Mutational analysis of a nanobody designed against a Xanthocytophaga acyl carrier protein

The target is an acyl carrier protein from Xanthocytophaga.

Target sequence: MSQILQQLREILKEHFLIQSSVVQPSKTFESDLGMSSLEFTELVVYLEDTYNIQLSDMDLSRVRNVRDLIWCVEQTVK

Starting nanobody (the binder), numbered sequentially along the chain: QVQLVESGGGLVQAGASLRLSCAASGSLSDIGYSEMGWYRQAPGKQRELVAAIFLEDDGANYADSVKGRFTISRDRAKNMVYLQMNSLKPEDTAVYYCNFEALDGDDEEESWGQGTQVTVSS

All structures and effects described here are predictions from a model, and none has been measured experimentally.

Step 1 introduces F54->T and A102->L into the starting binder, the initial baseline, and predicted binding is reduced. In CDR2, F54 lies against target P25, R67 and I70, whereas A102 in CDR3 only grazes target S2. The variant cannot be placed reliably. Threonine offers much less nonpolar surface than a phenyl ring, which may explain the loss, although the leucine could also contribute.

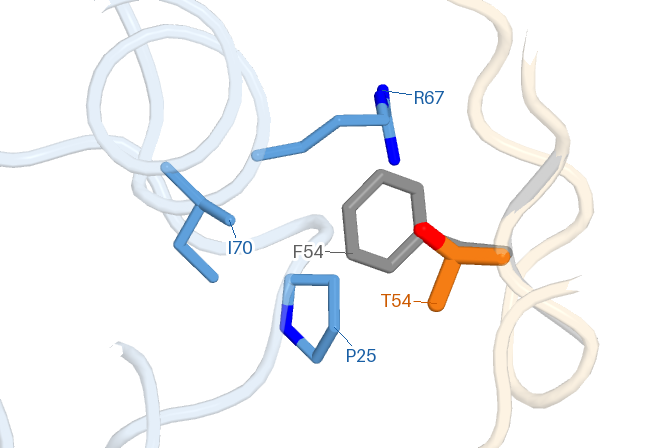
F54->T, overlaid on the baseline pose beside target P25, R67 and I70, with the old side chain gray, the new one orange and target residues blue. These views use one predicted model apiece and draw its polar contacts as dashes; the text follows the consensus of the predictions, so the two can differ.

Step 2 combines Y33->R with G59->F, and the modelled interaction gets weaker. Y33 in CDR1 hydrogen-bonds to target Q24, and G59 in CDR2 lies at the edge of target R67. No dependable pose emerges. Arginine may be repelled by the nearby target R9, or phenylalanine may be too bulky for the glycine site.

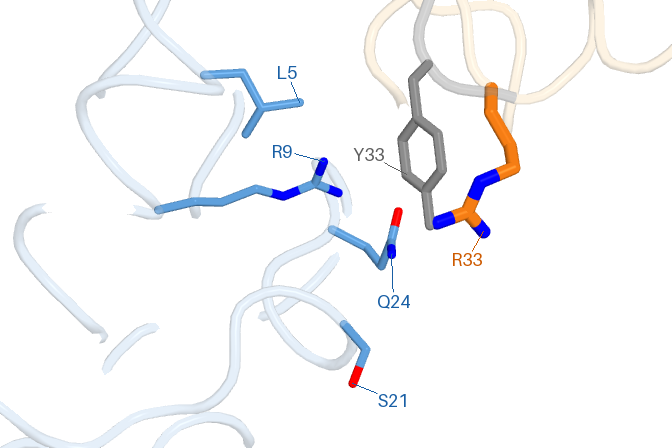
Y33->R with target L5, R9, S21 and Q24.

With F54->P and D106->E, step 3 is inferior by the score. The mutations remove the ring that covers target P25, R67 and I70 and lengthen a CDR3 residue that has no persistent target contact. The binding position becomes uncertain. Proline, which also constrains the backbone, is the more plausible cause, but it is not tested alone.

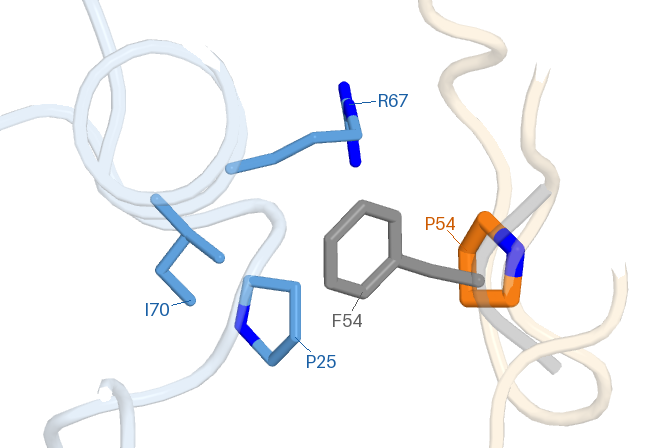
F54->P, overlaid on the baseline pose, with target P25, R67 and I70.

Step 4 makes E56->R and N61->H, both in CDR2, and the variant is less likely to bind, by the model. E56 only brushes target Q24, P25 and S26, while N61 hydrogen-bonds to target D68 and rests against R67 and W71. The model settles on no clear pose. Histidine may fit this polar site less well than the compact amide, and the charge reversal at 56 may add a cost.

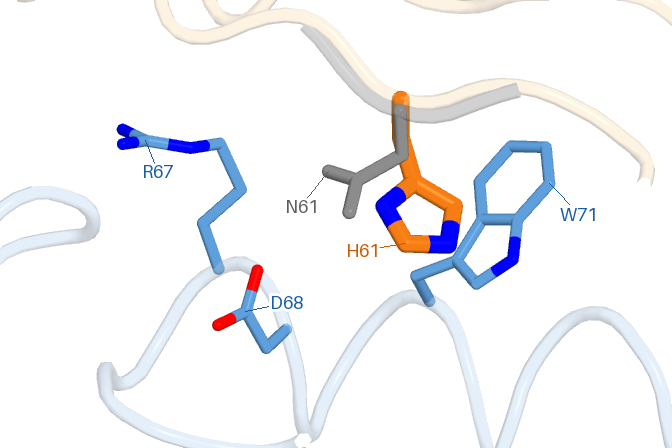
N61->H, overlaid on the baseline pose, with target R67, D68 and W71.

Step 5 introduces Y33->F and E35->Y in CDR1, and predicted binding is improved. Position 33 gives up its hydrogen bond to target Q24 and instead lies against target M1, S2, L5 and P25. Position 35 no longer holds a negative charge near target E74, and its new ring meets target M1. Binder L49 and F54 also reach M1, releasing target E74 and I70 respectively, and L49 gains a backbone hydrogen bond to target Q75. Relief of repulsion and added nonpolar contact are both plausible causes. Both mutations enter the baseline.

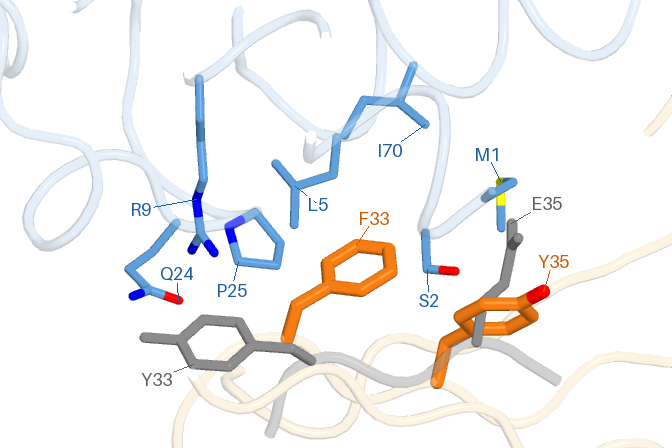
Y33->F and E35->Y with target M1, S2, L5, R9, Q24, P25 and I70.

In step 6, G32->S and Y35->Q weaken the modelled interaction. G32 in CDR1 skims target Q24 and P25, and Y35 contacts target M1; neither replacement keeps a steady contact. The pose shifts, binder F33 and L49 also lose M1, and binder E101 approaches the like-charged target E74. Glutamine avoids the original repulsion at 35, so the result hints that the tyrosine supplies more than neutrality, although the serine confounds this comparison.

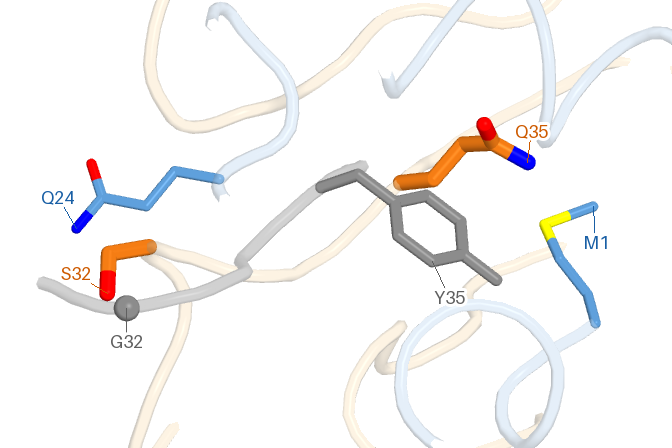
Y35->Q and G32->S with target M1 and Q24.

Step 7 pairs F33->L with D57->E and is inferior to the baseline by the score. Leucine retains none of the phenylalanine's contacts with target M1, S2, L5 and P25. In CDR2, E57 preserves the salt bridge that D57 forms with target R67, and adds contact with target P25 and a hydrogen bond to the S26 backbone. The binder shifts, with Y35 and L49 moving from target M1 to E74. The gains at 57 apparently do not offset the other changes.

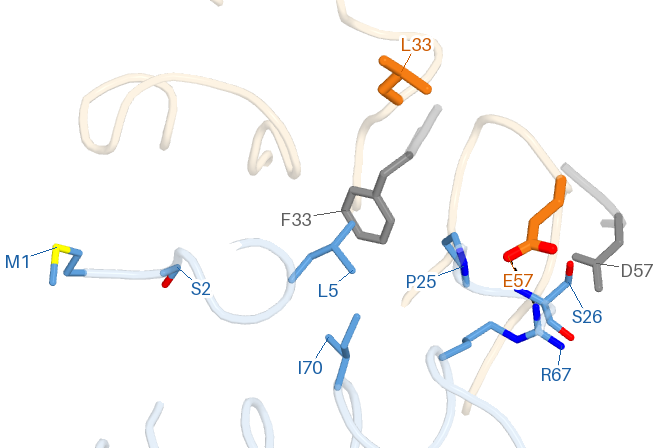
F33->L and D57->E with target M1, S2, L5, P25, S26, R67 and I70.

Step 8 makes F33->R and L103->G, and predicted binding is sharply reduced. The ring at 33 is lost, as is the CDR3 leucine that lies against target S2 and Q6, and no reliable pose remains. As in step 2, a positive charge near target R9 may be unfavorable. Glycine also strips away nonpolar surface and may loosen the loop.

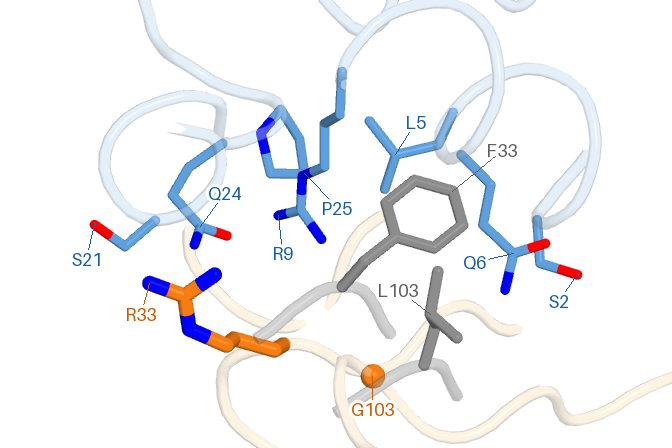
F33->R and L103->G, overlaid on the baseline pose, with target S2, L5, Q6, R9, S21, Q24 and P25.

With E56->L and G59->N in step 9, the modelled interaction gets much weaker. In this baseline, E56 hydrogen-bonds to both the side chain and the backbone of target S26, which a leucine side chain cannot do. G59 has only marginal contact with target R67, but its flexibility may matter to CDR2. The variant has no well-defined placement.

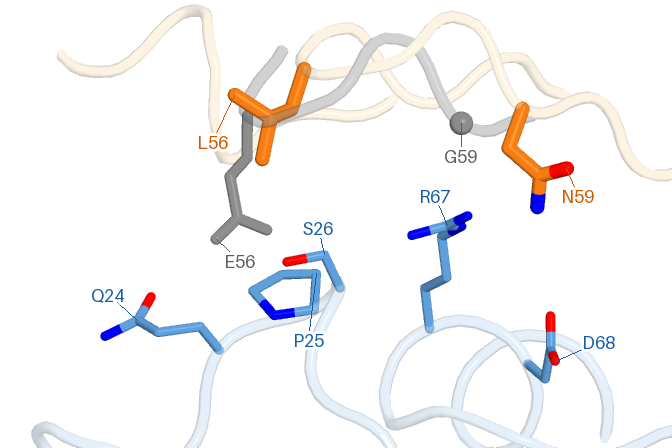
E56->L and G59->N with target Q24, P25, S26, R67 and D68.

Step 10 combines E56->L with N61->K, and the variant is far less likely to bind, by the model. It removes the carboxylate that bonds to target S26 and the amide that bonds to target D68 beside W71. The pose is again uncertain. The leucine shared with step 9 suggests that the S26 bonds matter, although both steps carry a second mutation.

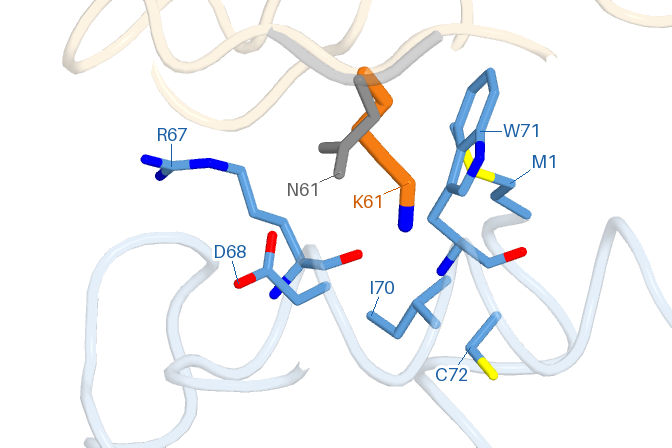
N61->K, overlaid on the baseline pose, with target M1, R67, D68, I70, W71 and C72.

Step 11, with F33->Q and D57->Y, is greatly inferior by the score. Glutamine replaces the ring lying against target M1, S2, L5 and P25, and tyrosine replaces the acid paired with target R67. The model cannot position the variant with confidence. Giving up both a nonpolar contact and a charge pair probably accounts for the loss.

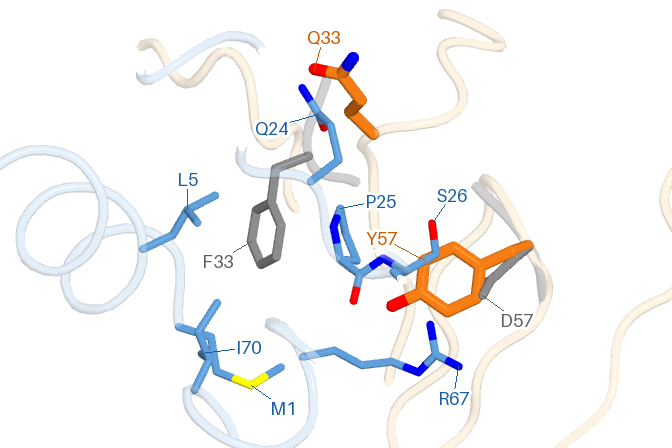
F33->Q and D57->Y, overlaid on the baseline pose, with target M1, L5, Q24, P25, S26, R67 and I70.

In step 12, Y35->P and L103->I reduce predicted binding. Y35 contacts target M1, L103 contacts target S2 and Q6, and their replacements yield no trustworthy pose. Proline removes the ring and may distort the backbone. Isoleucine preserves hydrophobicity but branches closer to the main chain, so either mutation could be responsible.

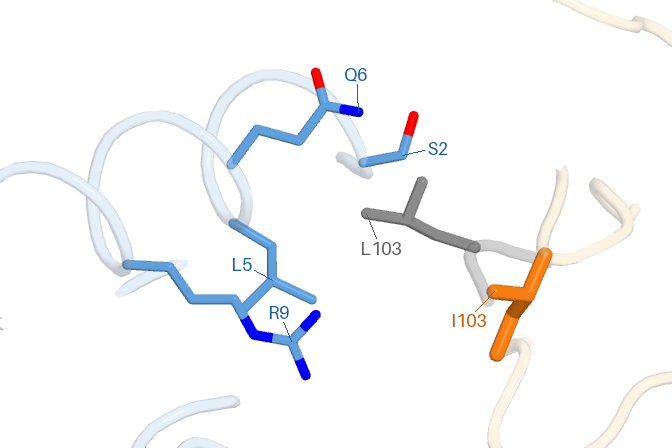
L103->I, overlaid on the baseline pose, with target S2, L5, Q6 and R9.

Step 13 introduces S29->T and I31->S in CDR1, and the modelled interaction gets stronger. Neither position has a steady target contact before or after. Nearby, binder F33 leaves target M1 and S2 for Q24, V66 and I70, while binder E101 loses contact with target S2. The effect appears indirect, perhaps through a change in loop shape that reseats the ring. Both mutations are carried forward.

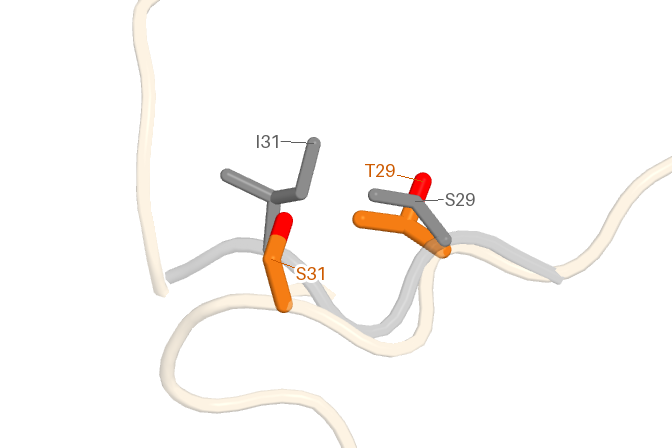
S29->T and I31->S, with no target residue close enough to be drawn.

After F54->L and D57->G in step 14, predicted binding is greatly reduced. F54 lies against target M1, P25 and R67, and D57 forms a salt bridge with the same arginine. No convincing pose survives. Leucine is nonpolar but lacks a flat aromatic face, and glycine has no charge, so the pair probably undermines both ways in which these positions hold R67.

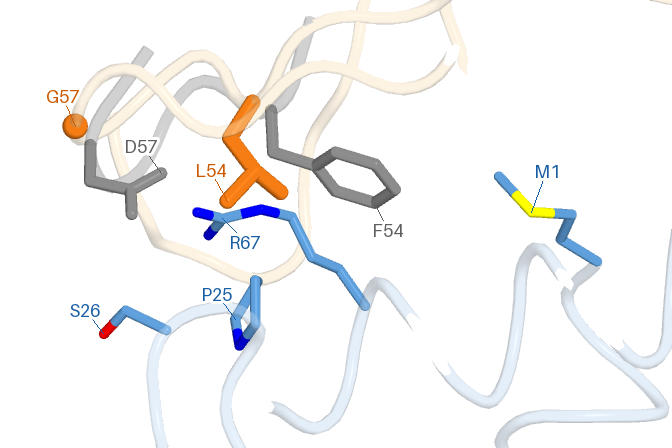
F54->L and D57->G, overlaid on the baseline pose, with target M1, P25, S26 and R67.

Step 15 makes E56->G and N61->K, leaving the design less likely to bind, by the model. K61 converts the hydrogen bond with target D68 into a salt bridge and still contacts target W71. G56, however, loses the contact with target P25 and the hydrogen bonds to S26. The pose shifts, binder Y35 and F54 move from target M1 to W71, and binder E101 nears the like-charged target E74. A new salt bridge is thus insufficient here, possibly because the S26 bonds help to orient CDR2.

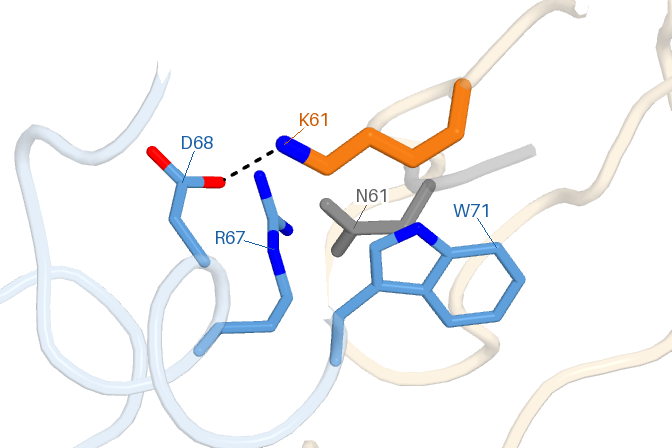
N61->K with target R67, D68 and W71.

Step 16 introduces G32->T and F33->D, and the variant is far superior by the score. T32 has no steady contact, where glycine grazed target Q24 and P25. D33 gives up the ring's contacts with target Q24, P25, V66 and I70, keeps L5, and forms a salt bridge with target R9. In the shifted pose, binder Y35 and F54 leave target M1; Y35 contacts and hydrogen-bonds to target E74, and F54 regains target I70. Charge pairing with R9 is a plausible explanation, consistent with the losses in variants carrying arginine or neutral glutamine at 33, though the threonine may contribute. Both mutations join the baseline.

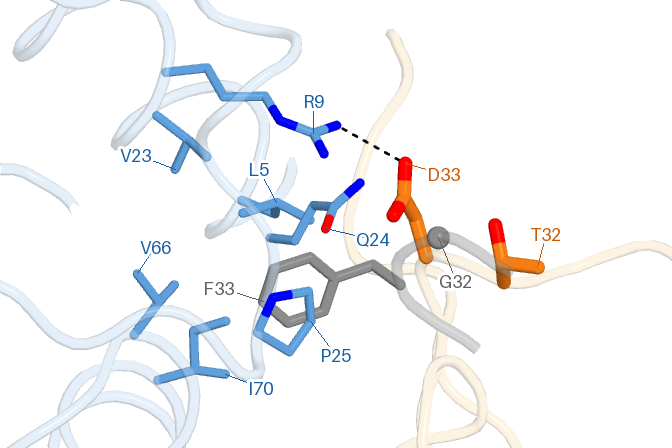
F33->D and G32->T with target L5, R9, V23, Q24, P25, V66 and I70.

In step 17, G59->N and D107->G make the modelled interaction much weaker. N59 contacts target R67 more fully than glycine does, but G107 in CDR3 loses a backbone hydrogen bond to target Q3 and only skims S2. Binder Y35 returns from target E74 to M1, and binder D33 loses target L5. Glycine could still form a backbone bond, so its loss suggests a change in loop shape.

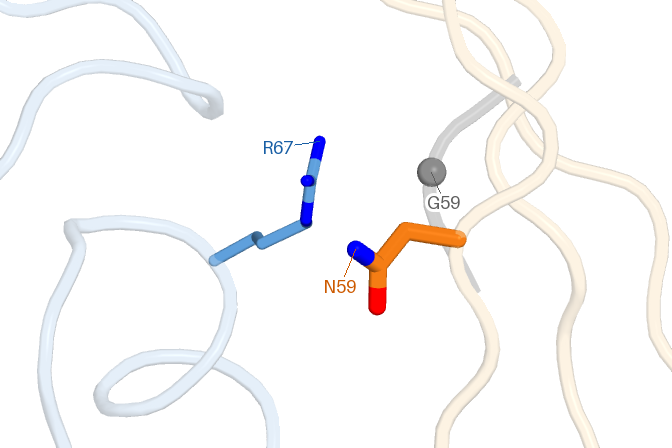
G59->N with target R67.

Step 18 pairs D57->S with D106->T, and predicted binding is markedly reduced. S57 cannot maintain the salt bridge with target R67 and only brushes S26, while T106 loses a marginal contact with target Q6. Binder L103 and D104 also lose interactions with Q6, and binder Y35 loses its hydrogen bond to target E74. A new hydrogen bond from binder Y39 to target K78 does not compensate. The missing charge pair is a likely cause, though disturbance of CDR3 may share the blame.

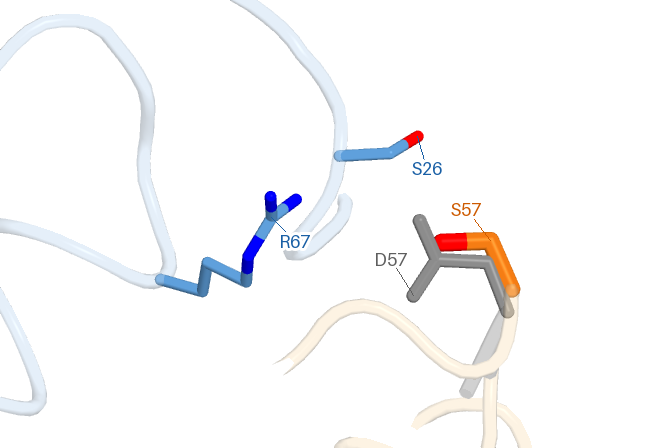
D57->S with target S26 and R67.

The best design is that of step 16, carrying S29->T, I31->S, G32->T, Y33->D and E35->Y relative to the start. Its interface is confidently modelled, and its predicted binding is greatly improved.

Final sequence: QVQLVESGGGLVQAGASLRLSCAASGSLTDSTDSYMGWYRQAPGKQRELVAAIFLEDDGANYADSVKGRFTISRDRAKNMVYLQMNSLKPEDTAVYYCNFEALDGDDEEESWGQGTQVTVSS

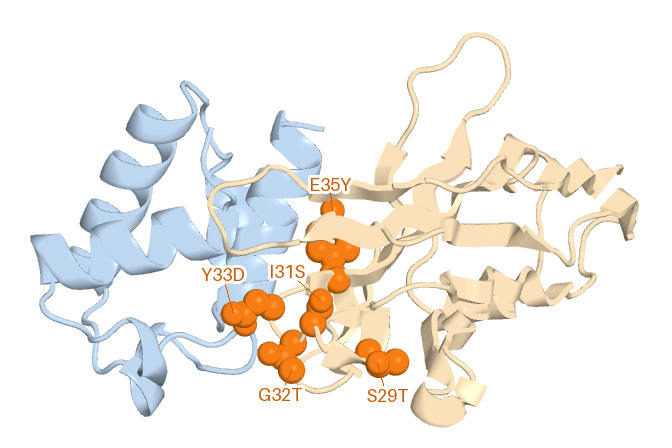
The whole final complex, with the target pale blue, the binder pale orange and side chains that differ from the start shown as orange spheres.

The predictions favor a binder that meets this target's basic residues with acids: D33 and D104 at target R9, D57 at R67, D64 at R62, and E101 and E110 at K78. Nonpolar side chains complete the helical contacts, with binder F54 against target R67, I70 and loop residue P25, L49 and A52 against W71, and L103 against L5 and I70. Hydrogen-bonding side chains suit the polar sites, with binder E56 at target S26, N61 at D68 and Y35 at E74, while the CDR3 backbone bonds to target Q3, L5 and Q6.

The predictions disfavor arginine at binder position 33, replacement of the ring at 54 or the tyrosine at 35, and loss of the acid at 56 or 57. Like charges near target E74 are probably best avoided, although binder E101 still sits there. Variants that alter binder G59, N61 or L103 also fare worse, and even lengthening D57 to glutamate accompanies a loss. Because every step changes two positions, these preferences are inferences and not isolated effects.